Q: What is the target, and where does the binder sit on it? These are the sequences.

Target: MNFLRRRLNSADTTSQLDFINSRPFPPDAFKVLFIGDSLMIHGQLKGVWDVSSGMAASRPENDYVHLVSKGLQEEITRPAEALYNNGGNGRLREILEYIQVRNLAPDMVIIQGGENDTFDRQFREYYPQLLDFYACPRIVLGDWFSKDKSDYSGSLCRERGLPFVNLCDISADKQNSGWGGPYDRKDVASHPNDSGHAAIAKGVLAKVKAMVLQNI

Starting minibinder, 63 residues: MRRKLTKQERLLRAAFARWALRRYRNAPVPPSFVRMIKRILEDQGYRVRIVRRGNKVFLEVRR

Predicted structure:
Amino acid sequence: MNFLRRRLNSADTTSQLDFINSRPFPPDAFKVLFIGDSLMIHGQLKGVWDVSSGMAASRPENDYVHLVSKGLQEEITRPAEALYNNGGNGRLREILEYIQVRNLAPDMVIIQGGENDTFDRQFREYYPQLLDFYACPRIVLGDWFSKDKSDYSGSLCRERGLPFVNLCDISADKQNSGWGGPYDRKDVASHPNDSGHAAIAKGVLAKVKAMVLQNI
Amino acid sequence: MRRKLTKQERLLRAAFARWALRRYRNAPVPPSFVRMIKRILEDQGYRVRIVRRGNKVFLEVRR
């Protein structure tokens, strides 16, 4: 985790995200903004990580961003188009700076991030701002690695009435991480594998279905 | 009695309804989505009628 953070900077990730986010969308697309770090998307690292997708997913089609987009297209909406914010080794401050200077106009937001930040006073200053930045519908993913950060995120979500998916419940099952898979590096293997990404996506889609389709 | 919707539930339902109008007011609806789209719009207060034109399905939508 921290080693990869120091080898990649937010400028490289920012250029990649601007390229993705500038692609043409149908004017009638349902736009989902995914905010996050390496769980959401990470660029290739020579000899370490050879795809541009959510870290430890075997291919892009298996990361939670693509699985949520596919699930929305199959169950609820067509087309569903993903927008990405920050990815990679992004910290909360960099995530906030990115969204503050871009005119991203999502229909809903899936909020992940904070894994690359120490759980300190700055985290508690920035993280609520991330949760509150957009007024549109939001679903929050708790921290994958830290129960303390995840509990904090959950408490903020309860205060705000925000839907919350607890990722620590998913990561507690070792079969949902990349350990023993093709990635020997601890900082890659500790991320969700295909099963972990699928569980994240299932949690998000379950929240969407409950909020939209229940009692109609 | 219907339960009170949370703010996030109301916002998301409204977002999907706005999207459905953007996408389907003037375009055919995939048959597998017709019932769901109609219900999403009716939940938001629209009157919706299913109209078949050949092998394609359309929605007529009024407030």

A: The target is an SGNH/GDSL hydrolase family protein from an unclassified Edaphobacter, possibly one domain of it. Its site combines hydrophobic residues, including Phe30, Ile76, Pro137, Met211 and Val212, with exposed backbone and the acidic Asp28 and Asp107. The binder lays two helices against it. Every structure and outcome here is a computed prediction, untested by experiment.

Q: Is it correct that the design with I37Y and I40F outperforms the starting sequence?

A: Yes, it is predicted to bind better. Both mutations are in the binder's second helix. Ile37 only grazes target Ile76, whereas Tyr37 hydrogen bonds to its backbone. Ile40 rests on target Val212, and the larger Phe40 also reaches Ile76, Leu213 and Ile216. Either could contribute, and both carry forward into the parent sequence.

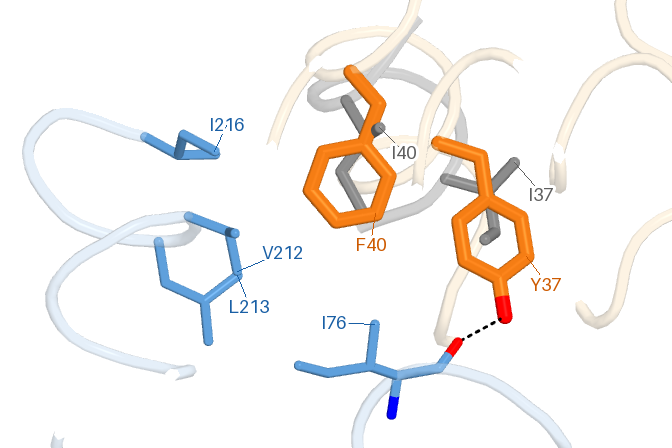
I37Y and I40F near target Ile76, Val212, Leu213 and Ile216, with old side chains gray, new ones orange and target residues blue. Here and below, any dashes link polar atoms that lie close in one sampled model; the discussion ignores those that don't recur across predictions.

Q: Is binding enhanced by R39A?

A: No, predicted binding is essentially unaltered. Arginine and alanine at this second-helix position both touch target Ile216, so the long charged side chain seems to add little. The parent sequence stays.

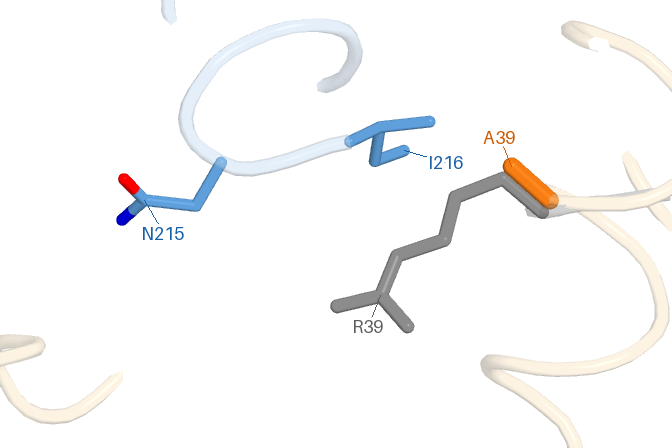
R39A beside target Asn215 and Ile216.

Q: Would R13Y with Y37K bind any differently from the parent sequence?

A: Yes, far more weakly in the prediction. In the parent, first-helix Arg13 hydrogen bonds to the backbone of target Met211 and Gln214, and Tyr37 to that of target Ile76. Losing these bonds may be the cause, but the design cannot be placed reliably, so its contacts are unknown.

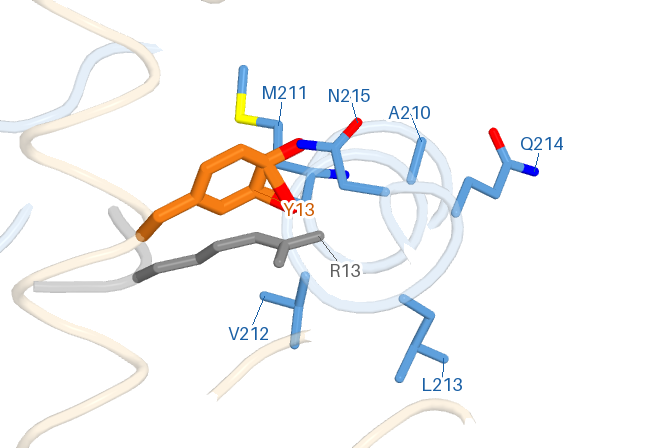
R13Y beside target Met211, Val212 and Gln214.

Q: With R2K and Q8W, does the binder hold on as well as before?

A: No, it is expected to hold on far less well, and its position is uncertain. Arg2, in a binder loop, merely brushes target Asn215. First-helix Gln8 bonds to the backbone of target Arg138 and lies against Leu162 and Pro163. Bulky tryptophan may not fit there, though the two mutations are not separated.

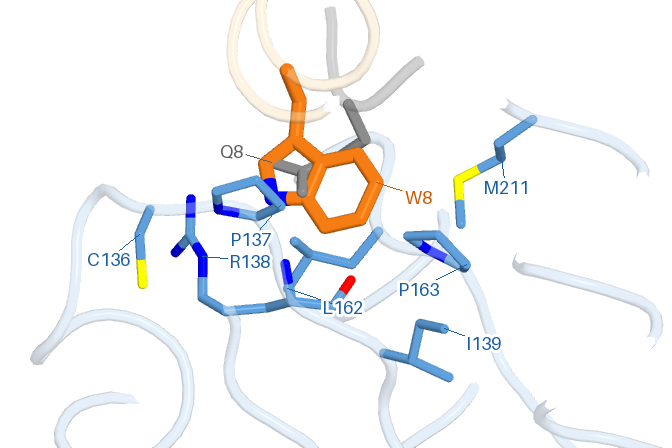
Q8W, overlaid on the parent's pose, near target Arg138, Leu162 and Pro163.

Q: Does Y37M weaken the interaction?

A: Yes, the modelled interaction weakens. Methionine has no hydroxyl for bonding to the backbone of target Ile76 and hardly reaches that residue. Binder Phe33 also loses contact with target Glu75. This single mutation suggests that Tyr37 contributes in its own right.

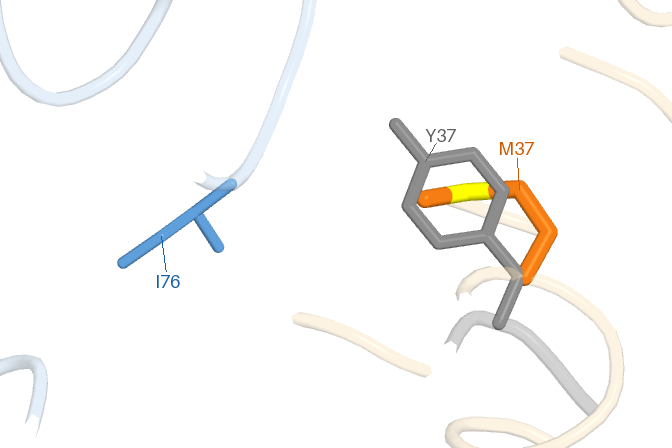
Y37M beside target Ile76.

Q: Do E9R and R22M make the binder stick better?

A: No, they make predicted binding much worse. In the first helix, Arg9 keeps Glu9's contact with target Met211 and adds bonds to the backbone of Met211 and Gln214. But Met22 only leans on target Asp28, giving up Arg22's salt bridge to target Asp107 and its bond to the Ala29 backbone. Binder Phe40 also loses target Leu213. The losses plausibly outweigh the gains.

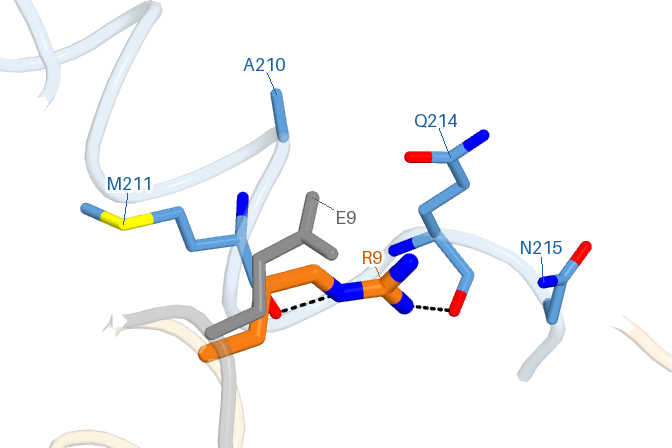
E9R beside target Met211 and Gln214.

Q: Is it correct that M36L with F40M outperforms the parent sequence?

A: No, computed performance is on par, so the parent stays. In the second helix, Leu36 keeps Met36's contact with target Leu213 but loses Ile76. Met40 retains only target Ile216 from the patch Phe40 covers. The thinner contacts do not explain why this pair is tolerated.

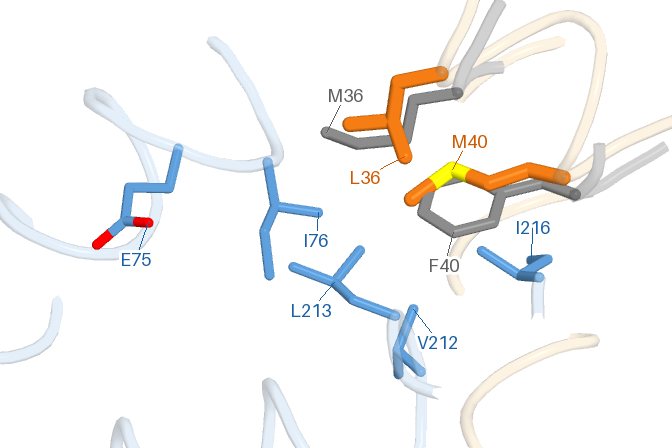
M36L and F40M near target Ile76, Val212, Leu213 and Ile216.

Q: Is binding enhanced by Y37K with F40A?

A: No, predicted binding is greatly diminished, and no dependable arrangement emerges. Alanine is probably too small for the hydrophobic patch under binder Phe40, and charged lysine may be a poor substitute for tyrosine beside target Ile76.

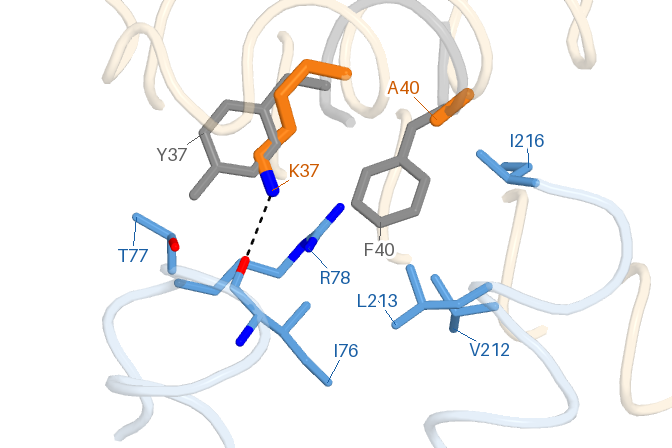
Y37K and F40A near target Ile76, Thr77, Val212 and Leu213.

Q: Would R13K with A15T change how the binder binds?

A: Yes, it is predicted to bind far more weakly, with no trustworthy placement. Lysine keeps Arg13's charge but lacks the branched group suited to bridging backbone oxygens. First-helix Ala15 skims target Phe30, Asp107 and Pro137, where threonine might be crowded. Either could be responsible.

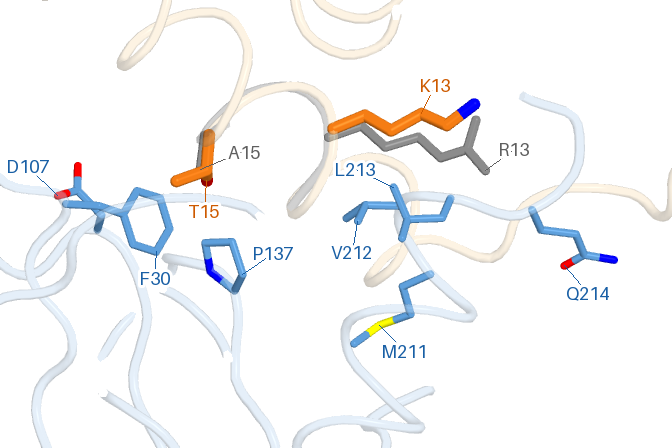
R13K and A15T, overlaid on the parent's pose, near target Phe30, Asp107, Pro137, Met211 and Gln214.

Q: Does the design with M36F and F40I still hold on as well?

A: No, its modelled hold is much poorer. Phe36 adds target Val212 to Met36's contacts, and binder Arg13 gains target Ile216, but Ile40 scarcely reaches either. A ring at position 36 apparently cannot replace one at position 40.

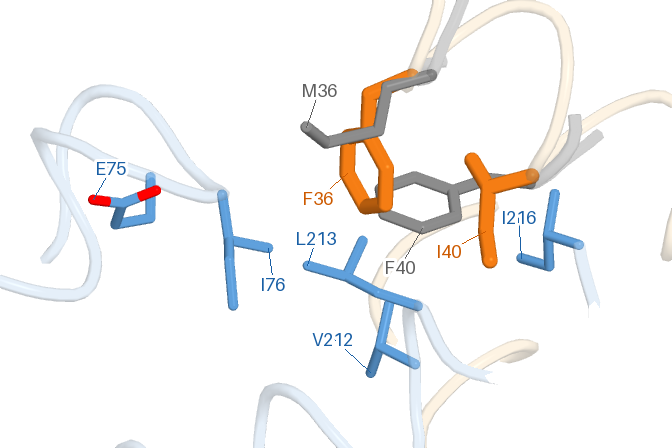
M36F and F40I near target Ile76, Val212, Leu213 and Ile216.

Q: Do E9M and M36H weaken the interaction?

A: Yes, the predicted interaction weakens sharply. Met9 touches target Met211 as Glu9 does. His36 keeps target Leu213 but loses Ile76, which binder Phe33 picks up. Polar histidine may suit this greasy patch poorly, and removing Glu9's charge may matter too.

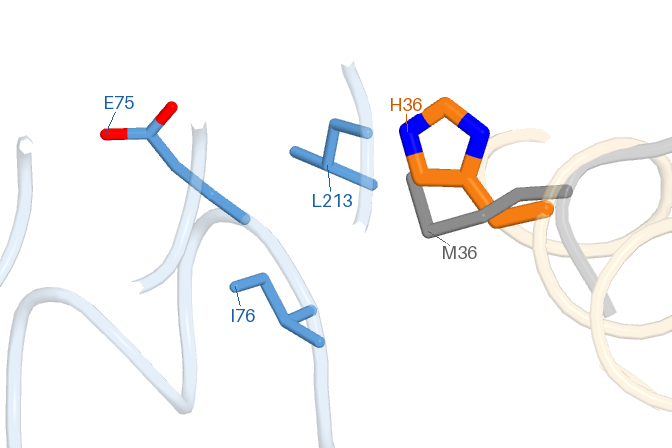
M36H beside target Glu75, Ile76 and Leu213.

Q: Does the binder stick better with E9S and A15S?

A: No, computed binding is worse. Ser9 still meets target Met211, while Ser15 turns alanine's faint contacts into a bond to the backbone of target Asp107 and packing against Pro137. These contacts do not account for the decline.

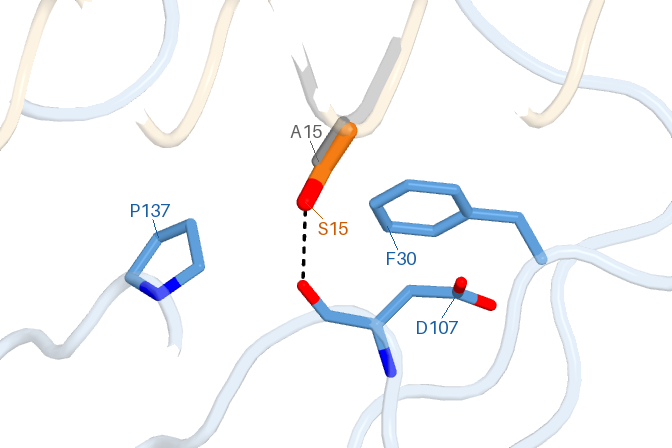
A15S beside target Phe30, Asp107 and Pro137.

Q: Is it correct that E9F with R39K outperforms the parent sequence?

A: No, it is predicted to underperform by a wide margin. Phe9 keeps the contact with target Met211, and Lys39 that with target Ile216. Binder Met1 and Lys4 gain contacts along target residues 158 to 160, while Phe40 loses target Leu213. That hardly explains so large a drop. Every design replacing Glu9 so far fares worse, but each has a second mutation.

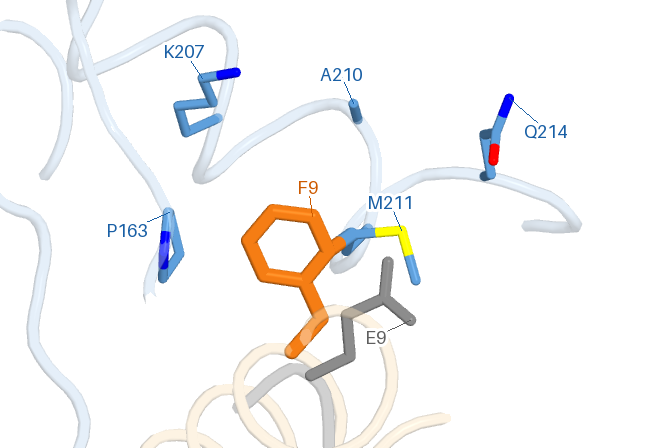
E9F near target Lys207, Met211 and Gln214.

Q: Is binding enhanced by R23H with F40W?

A: No, it is diminished in the prediction. First-helix His23 still meets target Asp28, but a hydrogen bond replaces Arg23's salt bridge. Trp40 gains a bond to the backbone of target Val212 and loses Leu213. The missing charge pair or the larger ring could be the cost.

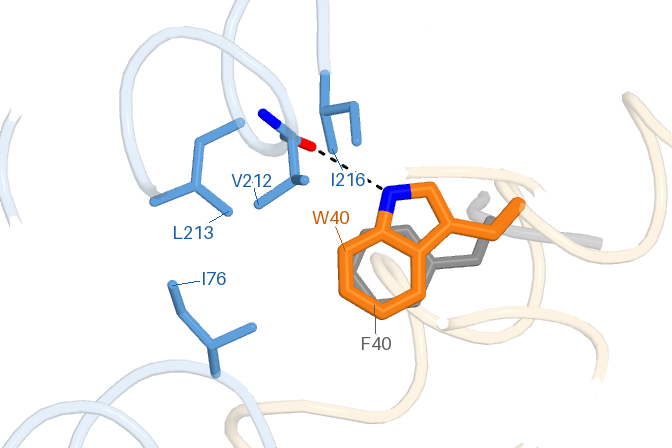
F40W beside target Ile76, Val212, Leu213 and Ile216.

Q: Would W19F with L41K bind any differently?

A: Yes, it is expected to bind far more weakly, and no reliable complex emerges. First-helix Trp19 lies against target Phe30 and Thr77, bonding to Thr77 and the Asp28 backbone. Second-helix Leu41 has no steady target contact, so lysine there might disturb the binder's own fold. This pair alone cannot tell which mutation matters.

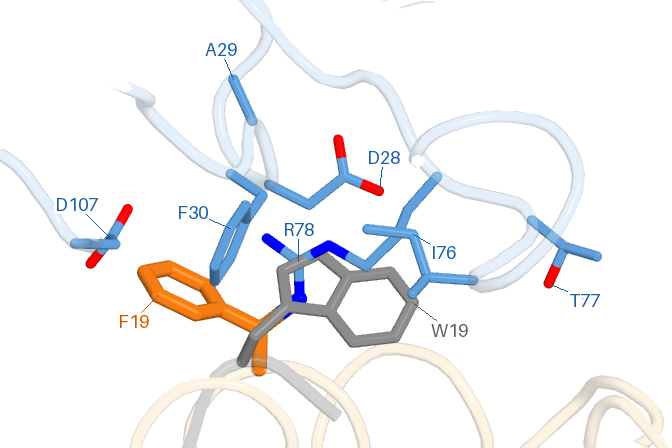
W19F near target Asp28, Phe30, Thr77 and Asp107.

Q: Does R13H hold onto the target as well as before?

A: No, it is predicted to hold on less well. The shorter His13 keeps the bond to the backbone of target Met211 and the contact with Val212, but loses the bond to Gln214. Binder Ala15 gains target Pro137, while Met36 and Phe40 both lose target Leu213. Arginine's reach and branched tip seem useful here.

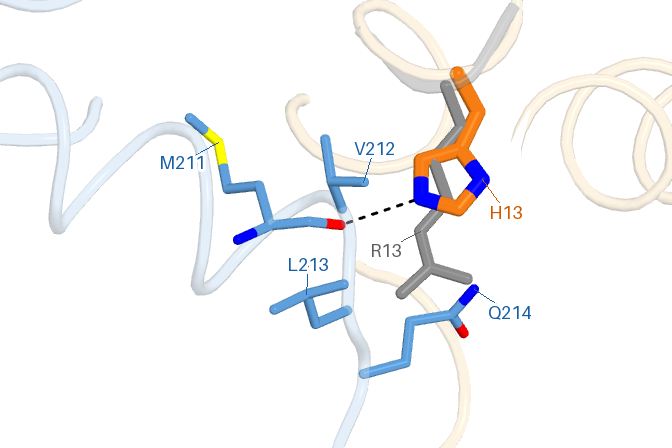
R13H beside target Met211, Val212, Leu213 and Gln214.

Q: Does W19F alone weaken the interaction?

A: No, the predicted interaction tightens, and this becomes the parent sequence. Phe19 gives up tryptophan's hydrogen bonds and nestles against target Ala29, Phe30 and Pro79. Binder Arg23 gains target Pro79 and Phe33 gains target Ile76 and Thr77, although Phe40 loses target Ile76 and Leu213. The smaller ring may let the helices settle differently. This also points to L41K, alone or in combination, as the earlier pair's problem.

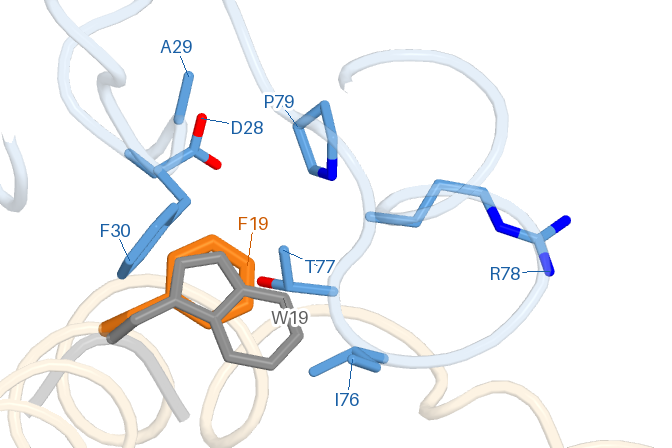
W19F near target Ala29, Phe30, Thr77 and Pro79.

Q: Which design is best overall?

A: The one carrying W19F, I37Y and I40F. It is predicted to bind far better than the start, with a confidently modelled interface.

Final sequence: MRRKLTKQERLLRAAFARFALRRYRNAPVPPSFVRMYKRFLEDQGYRVRIVRRGNKVFLEVRR

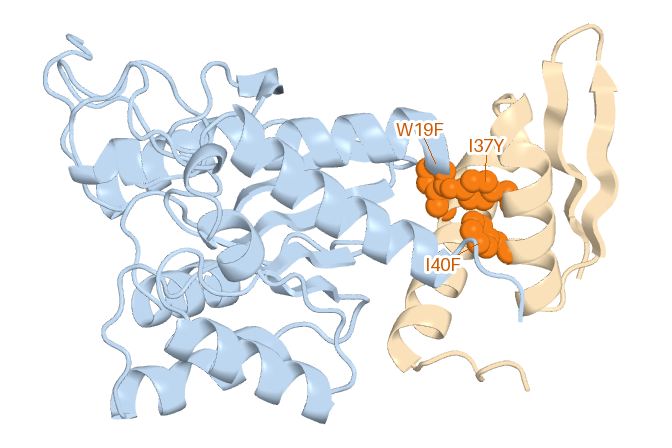
The final complex, with the target pale blue, the binder pale orange and the side chains changed from the start as orange spheres.

Q: What does this target want from a binder?

A: The predictions favor a hydrophobic center with polar anchors around it. On the binder's first helix, Leu11, Leu12 and Phe16, which no design varies, cover the target's nonpolar surface, and phenylalanine does better than tryptophan at 19. Binder Gln8 and Arg13 bond to target backbone, while Arg22 and Arg23 pair with target Asp107 and Asp28. Of those anchors, only Arg13 is supported by a single mutation.

On the second helix, they favor Tyr37 for its bond to target backbone, and hydrophobic side chains at 36 and 40, either methionine with phenylalanine or leucine with methionine. Position 39 tolerates alanine.

They disfavor replacing binder Arg13 or Tyr37. Paired mutations also caution, less firmly, against changing the other anchors, Glu9 or Ala15, and against histidine or phenylalanine at 36, alanine, isoleucine or tryptophan at 40, and lysine at 41. Extra hydrogen bonds alone do not ensure better predicted binding.